Minibinder design against Nocardia DNA-directed RNA polymerase subunit beta

Target sequence (possibly a single domain): MHAPADAIHRYHYYRHACGLPCFVDREAHRIVLRAGSPVGAVTMPEQWGESVRNRLIHQGLRGPIVWHRSRRWTFLTRAEPPELSGDHVIAARLMRLSASIVPAGGEFALPGPADELAGFRRWVVPPRDPYRPNMTTIVETLLDYSAKAVRR

Starting binder: MYDKEFKLTDDYILQTKYDEEGETLSYLFVKDGIVKAKGEVLAESYTEEQINKQLDYIKEHPEYFIDI

Here is the predicted structure of the unmutated complex.
């Protein structure tokens, strides 16, 4: 059993300190992020996520990352840029890696107290401020790693 | 164990499958009964309309997803 006050405190932190456009879904007891502007998101399997995160840390770029129980990571980014929007070739390349850009208007849960207790979601890298890397940086890093793995 | 199945080309079938918990939707590209390629998405982040649009893209442009 989770306390509503803890979830409400977490929601206010995400929204006001971290600039995340989220809302509380009382029926599901979840804090839900709506992707689009100003926040984009890229999901990928944990194995790829670990590689991308390690590269970003090496570059001094450390943005929020959600772990999902399905062993997927979601990188929170700035809004999807025009050069990626509608690029079906990039979308297909990502899908072949079991990765995807969360579509504008797409919703998913952020870690809340109940989620963390139940093991559904947690932060790999928690949000601390409004900083988020460019989506292009995440996508290009992932595609670069996948090209190197294929050559091996 | 597939939720839905679609013909893509003379040689390829697309199958979709949700995992047991419904969190992940897999797209399986099958030729001669063998899964040749697979994509997965976080299903909770997609509406049914967005999933259908994605399926339409795959059906319209299979060459982006499989080796023809």
């Amino acid at each position: 059993m989770h306390a509503p006050a803890d979830a409400i405190h977490r929601y206010h932190y995400y929204r006001h300190a971290c600039g995340l456009p989220c809302f509380v879904d009382r029926e599901a007891h979840r804090i839900v992020l709506r992707a689009g502007s100003p926040v984009g998101a890229v999901t990928m399997p944990e194995q790829w996520g670990e590689s991308v995160r390690n590269r970003l840390i090496h570059q001094g770029l450390r943005g929020p990352i959600v772990w999902h129980r399905s062993r997927r990571w979601t990188f929170l980014t700035r809004a999807e840029p025009p050069e990626l929007s509608g690029d079906h070739v990039i979308a297909a390349r990502l899908m072949r890696l079991s990765a995807s850009i969360v579509p504008a208007g797409g919703e998913f849960a952020l870690p809340g107290p109940a989620d963390e207790l139940a093991g559904f979601r947690r932060w790999v890298v928690p949000p601390r401020d409004p900083y988020r890397p460019n989506m292009t940086t995440i996508v290009e890093t992932l595609l670069d790693y996948s090209a190197k793995a294929v050559r091996r | 164990m597939y939720d839905k199945e679609f013909k893509l080309t003379d040689d390829y079938i697309l199958q979709t499958k949700y995992d047991e918990e419904g969190e992940t939707l897999s797209y399986l590209f099958v030729k001669d009964g063998i899964v040749k390629a697979k994509g997965e998405v976080l299903a909770e982040s997609y509406t049914e309309e967005q999933i259908n649009k994605q399926l339409d893209y795959i059906k319209e442009h299979p060459e982006y997803f499989i080796d023809i």

All structures and outcomes here are computed, so each verdict comes from a prediction and not from an assay.

Round 1 mutates the binder's loop after strand 4: E to D at position 44, S to D at 45 and Y to I at 46. The prediction is a regression from the template, the best design so far. Originally, E44 forms a salt bridge with target R30, S45 rests on target V102 and F108, and Y46 touches target S100 and P103. The variant has no reliable pose, so the cause is unresolved.

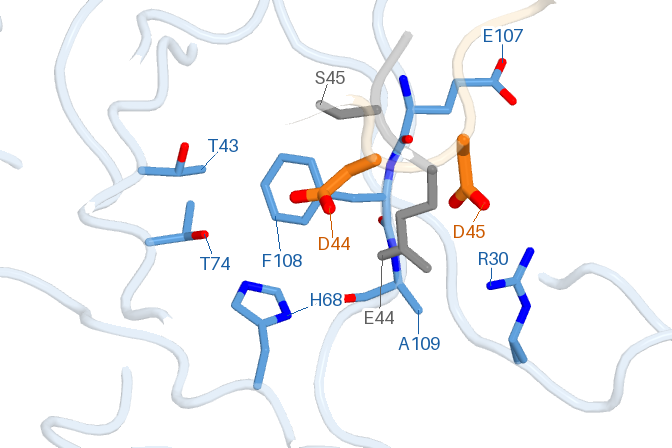
S to D at 45 and E to D at 44, overlaid on the earlier pose near target R30, E107 and F108, with old side chains gray, new ones orange and target residues blue. Each close-up shows one of several predicted models, with close polar atoms joined by dashes; the description keeps to bonds found in a majority of the models.

In round 2, with Q to F at position 54, the binder appears to underperform the template. Q54, in the binder's helix, lies against target M95. Phenylalanine often suits a methionine neighbor, but here the model cannot place the binder confidently, perhaps because the rigid ring lacks room.

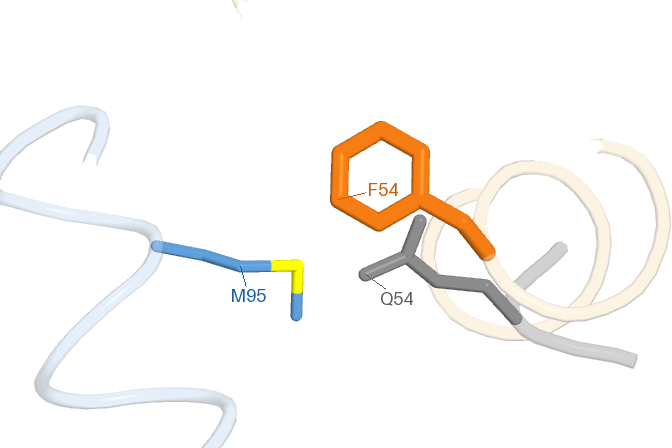
Q to F at 54, beside target M95.

Round 3 carries E to H at position 40, L to Y at 42 and Y to W at 46, and predicted association is disfavored relative to the template. On binder strand 4, E40 pairs with target R72 and L42 nestles against target T43, H68 and F108. Lost charge or added bulk could be responsible, but no dependable pose emerges.

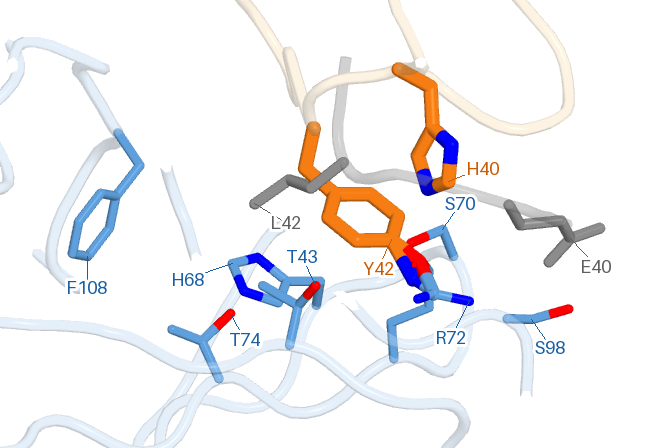
L to Y at 42 and E to H at 40, near target H68, R72 and F108.

Round 4 alters the binder's helix by Y to L at position 57. Its modelled grip stays about the same, and the template is kept. Leucine leans on target H88 as tyrosine does, suggesting that this contact needs no aromatic ring.

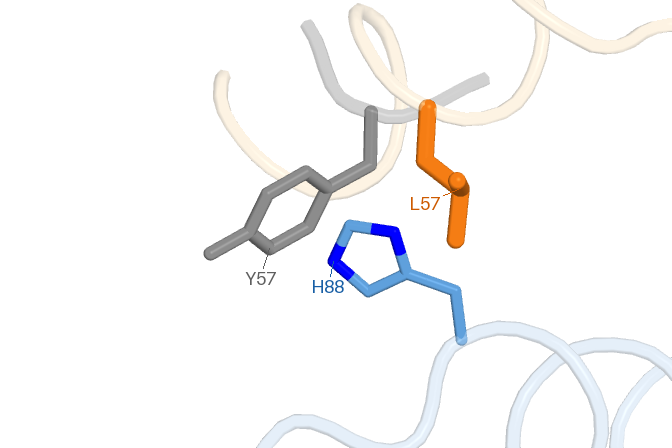
Y to L at 57, beside target H88.

Round 5 makes K to L at position 38, Q to W at 50 and F to Q at 65, which per the model probably lowers affinity. In the template, K38 on strand 4 only grazes the target, helix residue Q50 meets target P103 and A104, and loop residue F65 covers target A92 and M95. Losing that nonpolar cover may matter, though the variant's pose is too uncertain to tell.

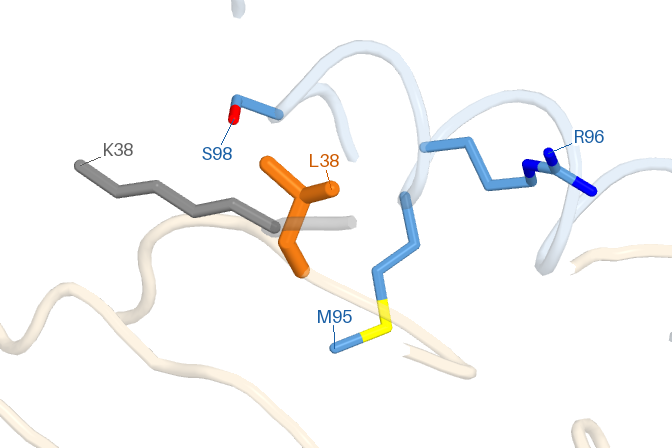
K to L at 38, overlaid on the earlier pose near target M95, R96 and S98.

Round 6 enters S to N at position 45, and the prediction is a large improvement on the template. This loop residue keeps its contact with target V102, gives up target F108 and gains a hydrogen bond to the backbone of target E107. The longer amide plausibly anchors the loop. Elsewhere, binder E21, E23 and L42 gain contacts with target R69, R30 and R72, respectively. This design becomes the template.

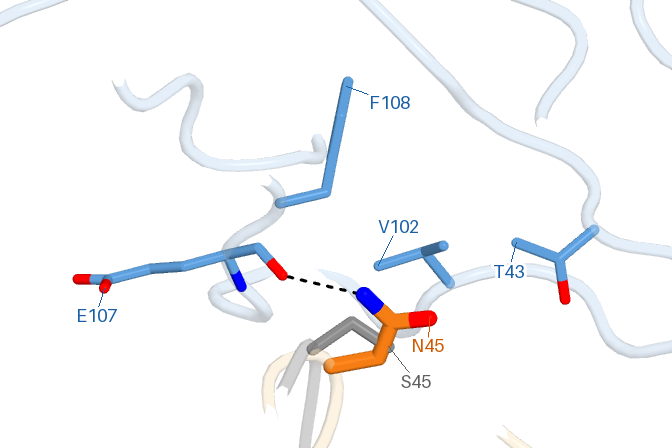
S to N at 45, near target V102, E107 and F108.

In round 7, with E to A at position 23, E to V at 40 and L to H at 42, the binder appears to fall far short of the template. E23, on strand 3, and E40 normally form salt bridges with target R30 and R72. Alanine and valine cannot, and histidine makes position 42 more polar. No trustworthy pose remains to separate these effects.

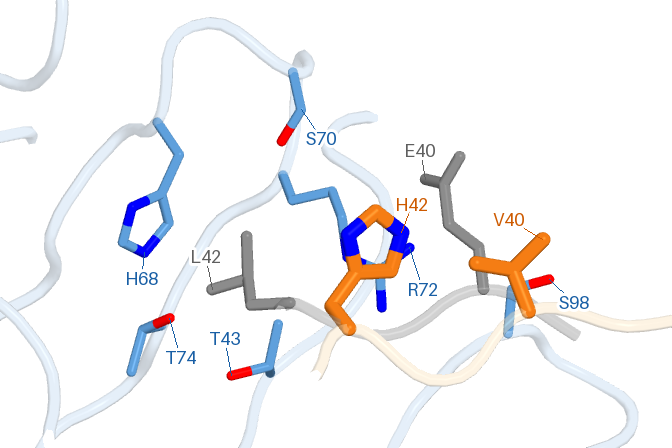
L to H at 42 and E to V at 40, near target H68, R72 and S98.

Round 8 carries E to L at position 40, L to F at 42 and D to P at 67, and computed association is strongly disfavored relative to the template. The mutations remove the acids facing target R72, R96 and R152, and enlarge the side chain beside target H68. Again the model finds no convincing placement.

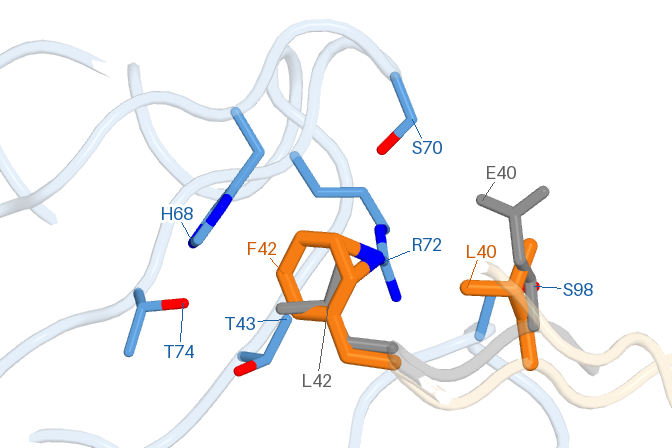
L to F at 42 and E to L at 40, near target H68, R72 and S98.

Round 9 alters the binder by D to T at position 67 alone. Its predicted grip is essentially unchanged, and the template stays. D67, in the C-terminal loop, forms salt bridges with target R96 and R152, whereas threonine just brushes R96. Those pairs seem dispensable, so their loss is unlikely to explain round 8.

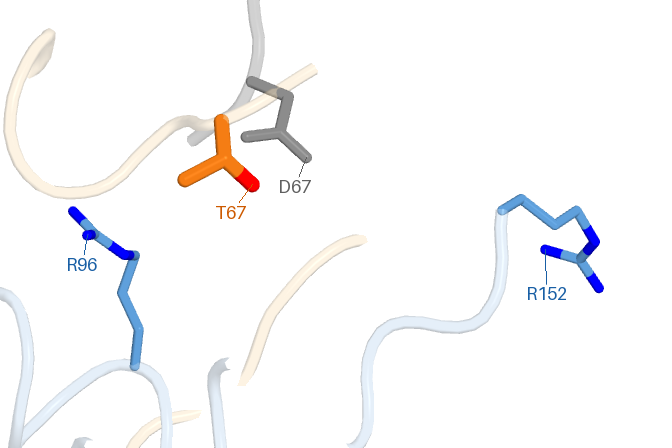
D to T at 67, near target R96 and R152.

Round 10 makes E to R at position 21, which per the model probably does not alter affinity. This loop residue hydrogen bonds to target R69 through its own backbone both before and after, which may be why reversing the charge is tolerated. The mutation is not kept.

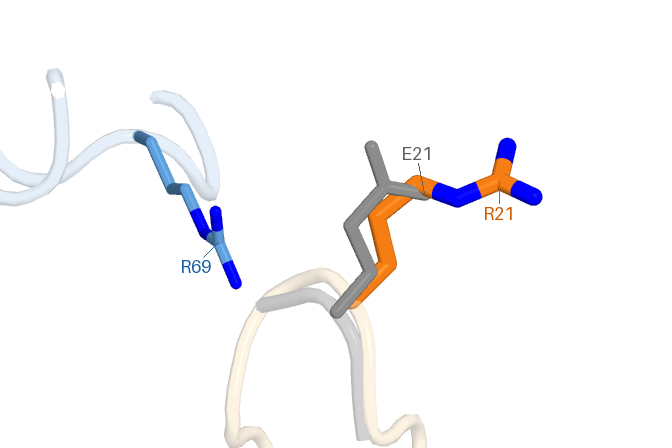
E to R at 21, beside target R69.

Round 11 enters G to L at position 22, V to I at 41 and Y to F at 57. The prediction is a large regression from the template. L22, in a loop, now presses on target R69 and S70, I41 on strand 4 remains marginal, and F57 adds target M95 to its H88 contact. However, binder E21 and K38 lose backbone hydrogen bonds, and E44 loses its salt bridge to target R30. The added bulk may shift the binder, though no single mutation can be blamed.

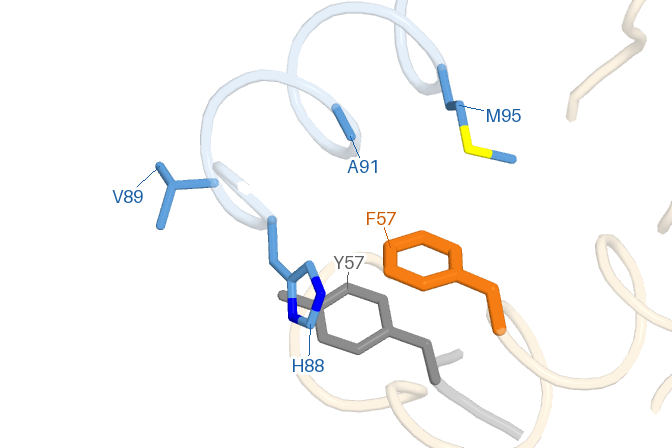
Y to F at 57, near target H88 and M95.

In round 12, with E to Y at position 40, the binder appears to underperform the template by a wide margin. Tyrosine lies against target R72 and S98, but the salt bridge to R72 disappears, as do backbone hydrogen bonds from binder positions 38 and 40 to target S98 and from 21 to target R69. Ring packing seems a poor substitute for the charge pair.

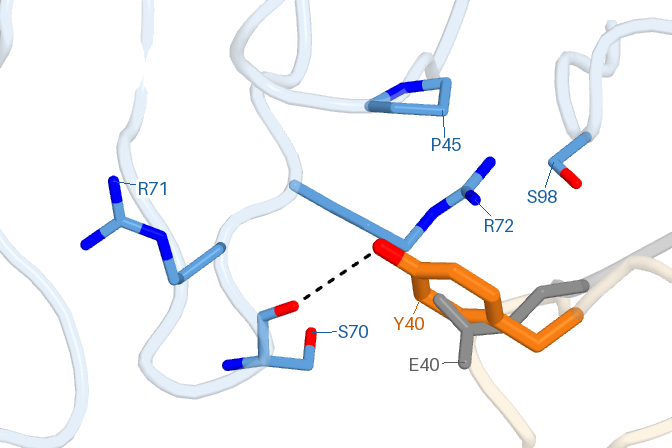
E to Y at 40, near target R72 and S98.

Round 13 carries Y to F at position 46, Q to H at 50 and Y to F at 57, and predicted association is favored over the template. F46 stays on target P103 but loses the hydrogen bond to target S100. H50 keeps the P103 contact, adds target G105 and hydrogen bonds to the backbone of target A104, while F57 stays on target H88. A flat, polar ring may suit that exposed loop backbone, but the credit is shared. All three mutations enter the template.

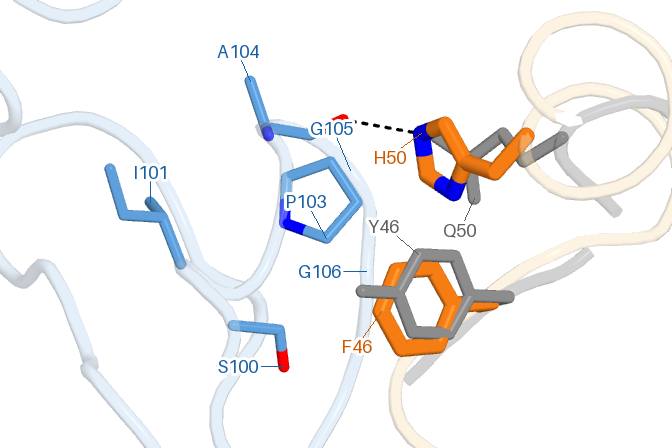
Q to H at 50 and Y to F at 46, near target S100, P103, A104 and G105.

Round 14 alters the binder by G to V at position 39, F to I at 46 and H to Q at 50. Its modelled grip is greatly loosened. V39, on strand 4, reaches target M95, but I46 holds no steady contact and Q50 only skims target P103 and G106. Binder N45 also loses target V102 and E107. The two rings may help hold this whole region in place.

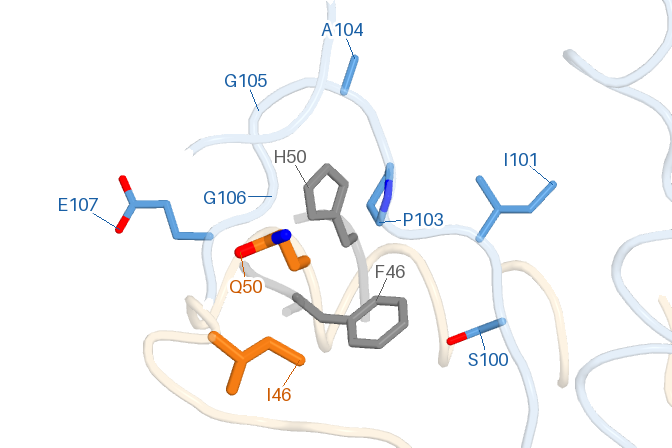
H to Q at 50 and F to I at 46, near target P103, A104 and G105.

Round 15 makes E to D at position 44, N to S at 45 and Q to E at 54, which per the model probably lowers affinity sharply. The shorter D44 keeps target R30 but loses target R121, F108 and A109. S45 bonds to target E107 backbone to backbone, without asparagine's side-chain link, and E54 stays marginal beside target M95. Shortening both loop residues plausibly weakens their hold.

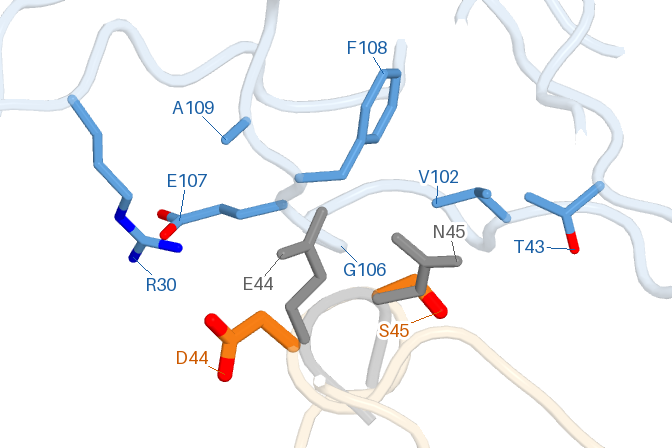
N to S at 45 and E to D at 44, near target R30, E107 and F108.

Round 16 enters K to R at position 38, L to G at 42 and F to H at 46. The prediction is a large regression from the template. Glycine removes the side chain lying on target H68 and R72 and may loosen the strand, while histidine puts a more polar ring where phenylalanine meets target P103. Without a credible pose, these explanations remain guesses.

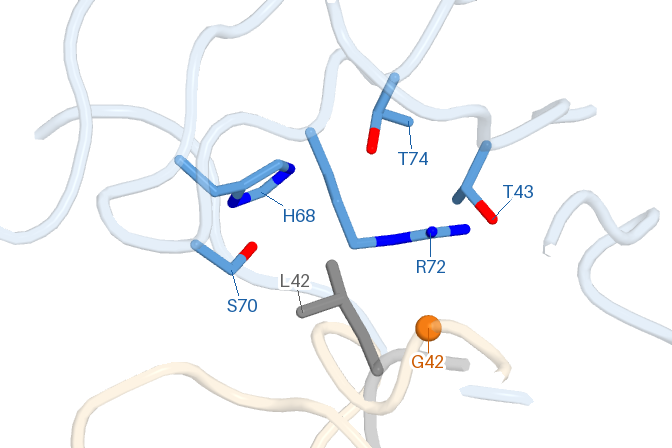
L to G at 42, near target H68 and R72.

In round 17, with N to S at position 45, Q to E at 54 and F to Y at 57, the binder appears to trail the template badly. S45 again lacks the side-chain bond to target E107, although E54 rests on target M95 and Y57 on target H88. Binder E23 and E44 lose salt bridges to target R30 and R121, respectively. Round 6 makes the serine a likely contributor, but E54 also appears in both this round and round 15.

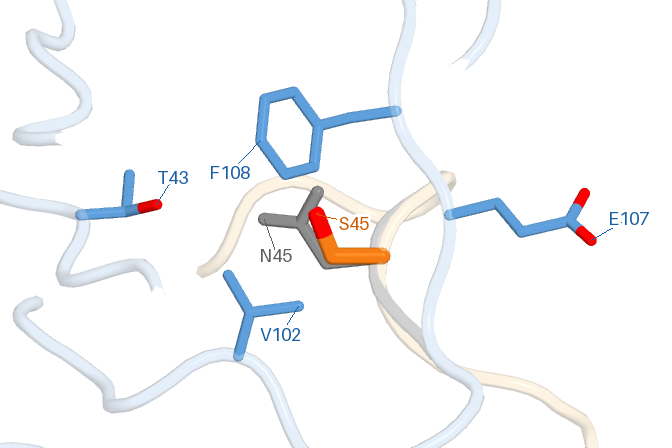
N to S at 45, near target V102 and E107.

Round 18 carries E to Y at position 40, now on the newer template, and computed association is disfavored. This time the backbone hydrogen bonds to target R72 and S98 both survive, yet the R72 salt bridge is lost again, along with binder E23's bridge to target R30. The repeat suggests that the acid itself matters.

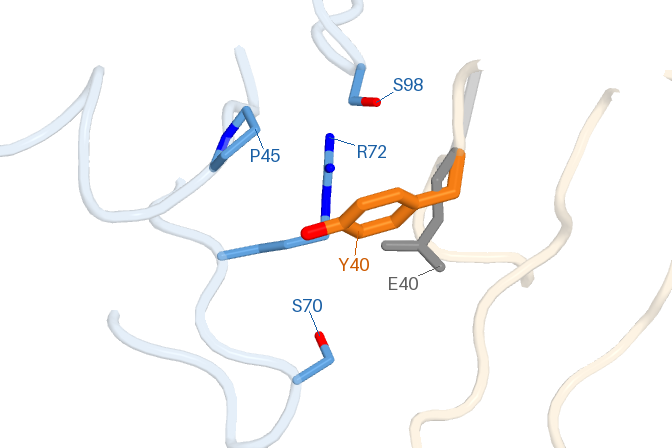
E to Y at 40, near target S70, R72 and S98.

The best design is the round 13 template, which differs from the start by N45, F46, H50 and F57. It has a confidently modelled interface and is predicted to bind far better than the starting binder.

Final binder: MYDKEFKLTDDYILQTKYDEEGETLSYLFVKDGIVKAKGEVLAENFTEEHINKQLDFIKEHPEYFIDI

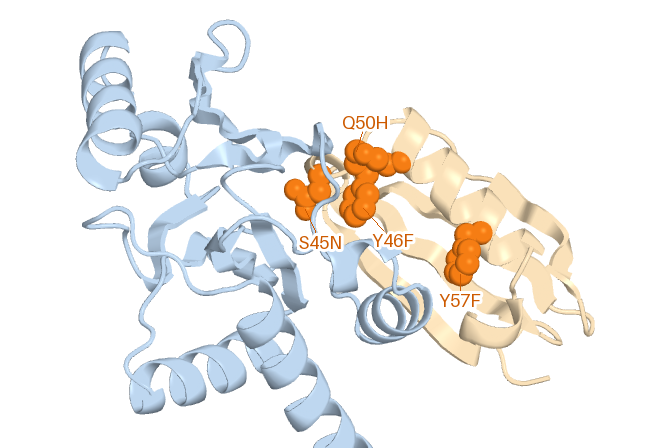
The final complex, with the target pale blue, the binder pale orange and side chains that differ from the start as orange spheres.

For this target, the predictions favor an acid at binder position 40 facing target R72, and asparagine at 45 reaching the backbone of target E107. These have the clearest support, from single mutations. The favored design also has E23 and E44 facing target R30, L42 against target H68 and R72, and the rings F46 and H50 around target P103, though these positions are tested only in combinations. Binder Y27, I58, Y64 and F65 cover the target helix at V89, A92 and M95, while position 57 accepts leucine or an aromatic ring against target H88. Binder positions 21 and 67 tolerate the substitutions tried.

The predictions disfavor tyrosine at binder position 40 and phenylalanine at 54. More tentatively, they argue against replacing L42, shortening the side chains at 44 and 45, or putting isoleucine at 46.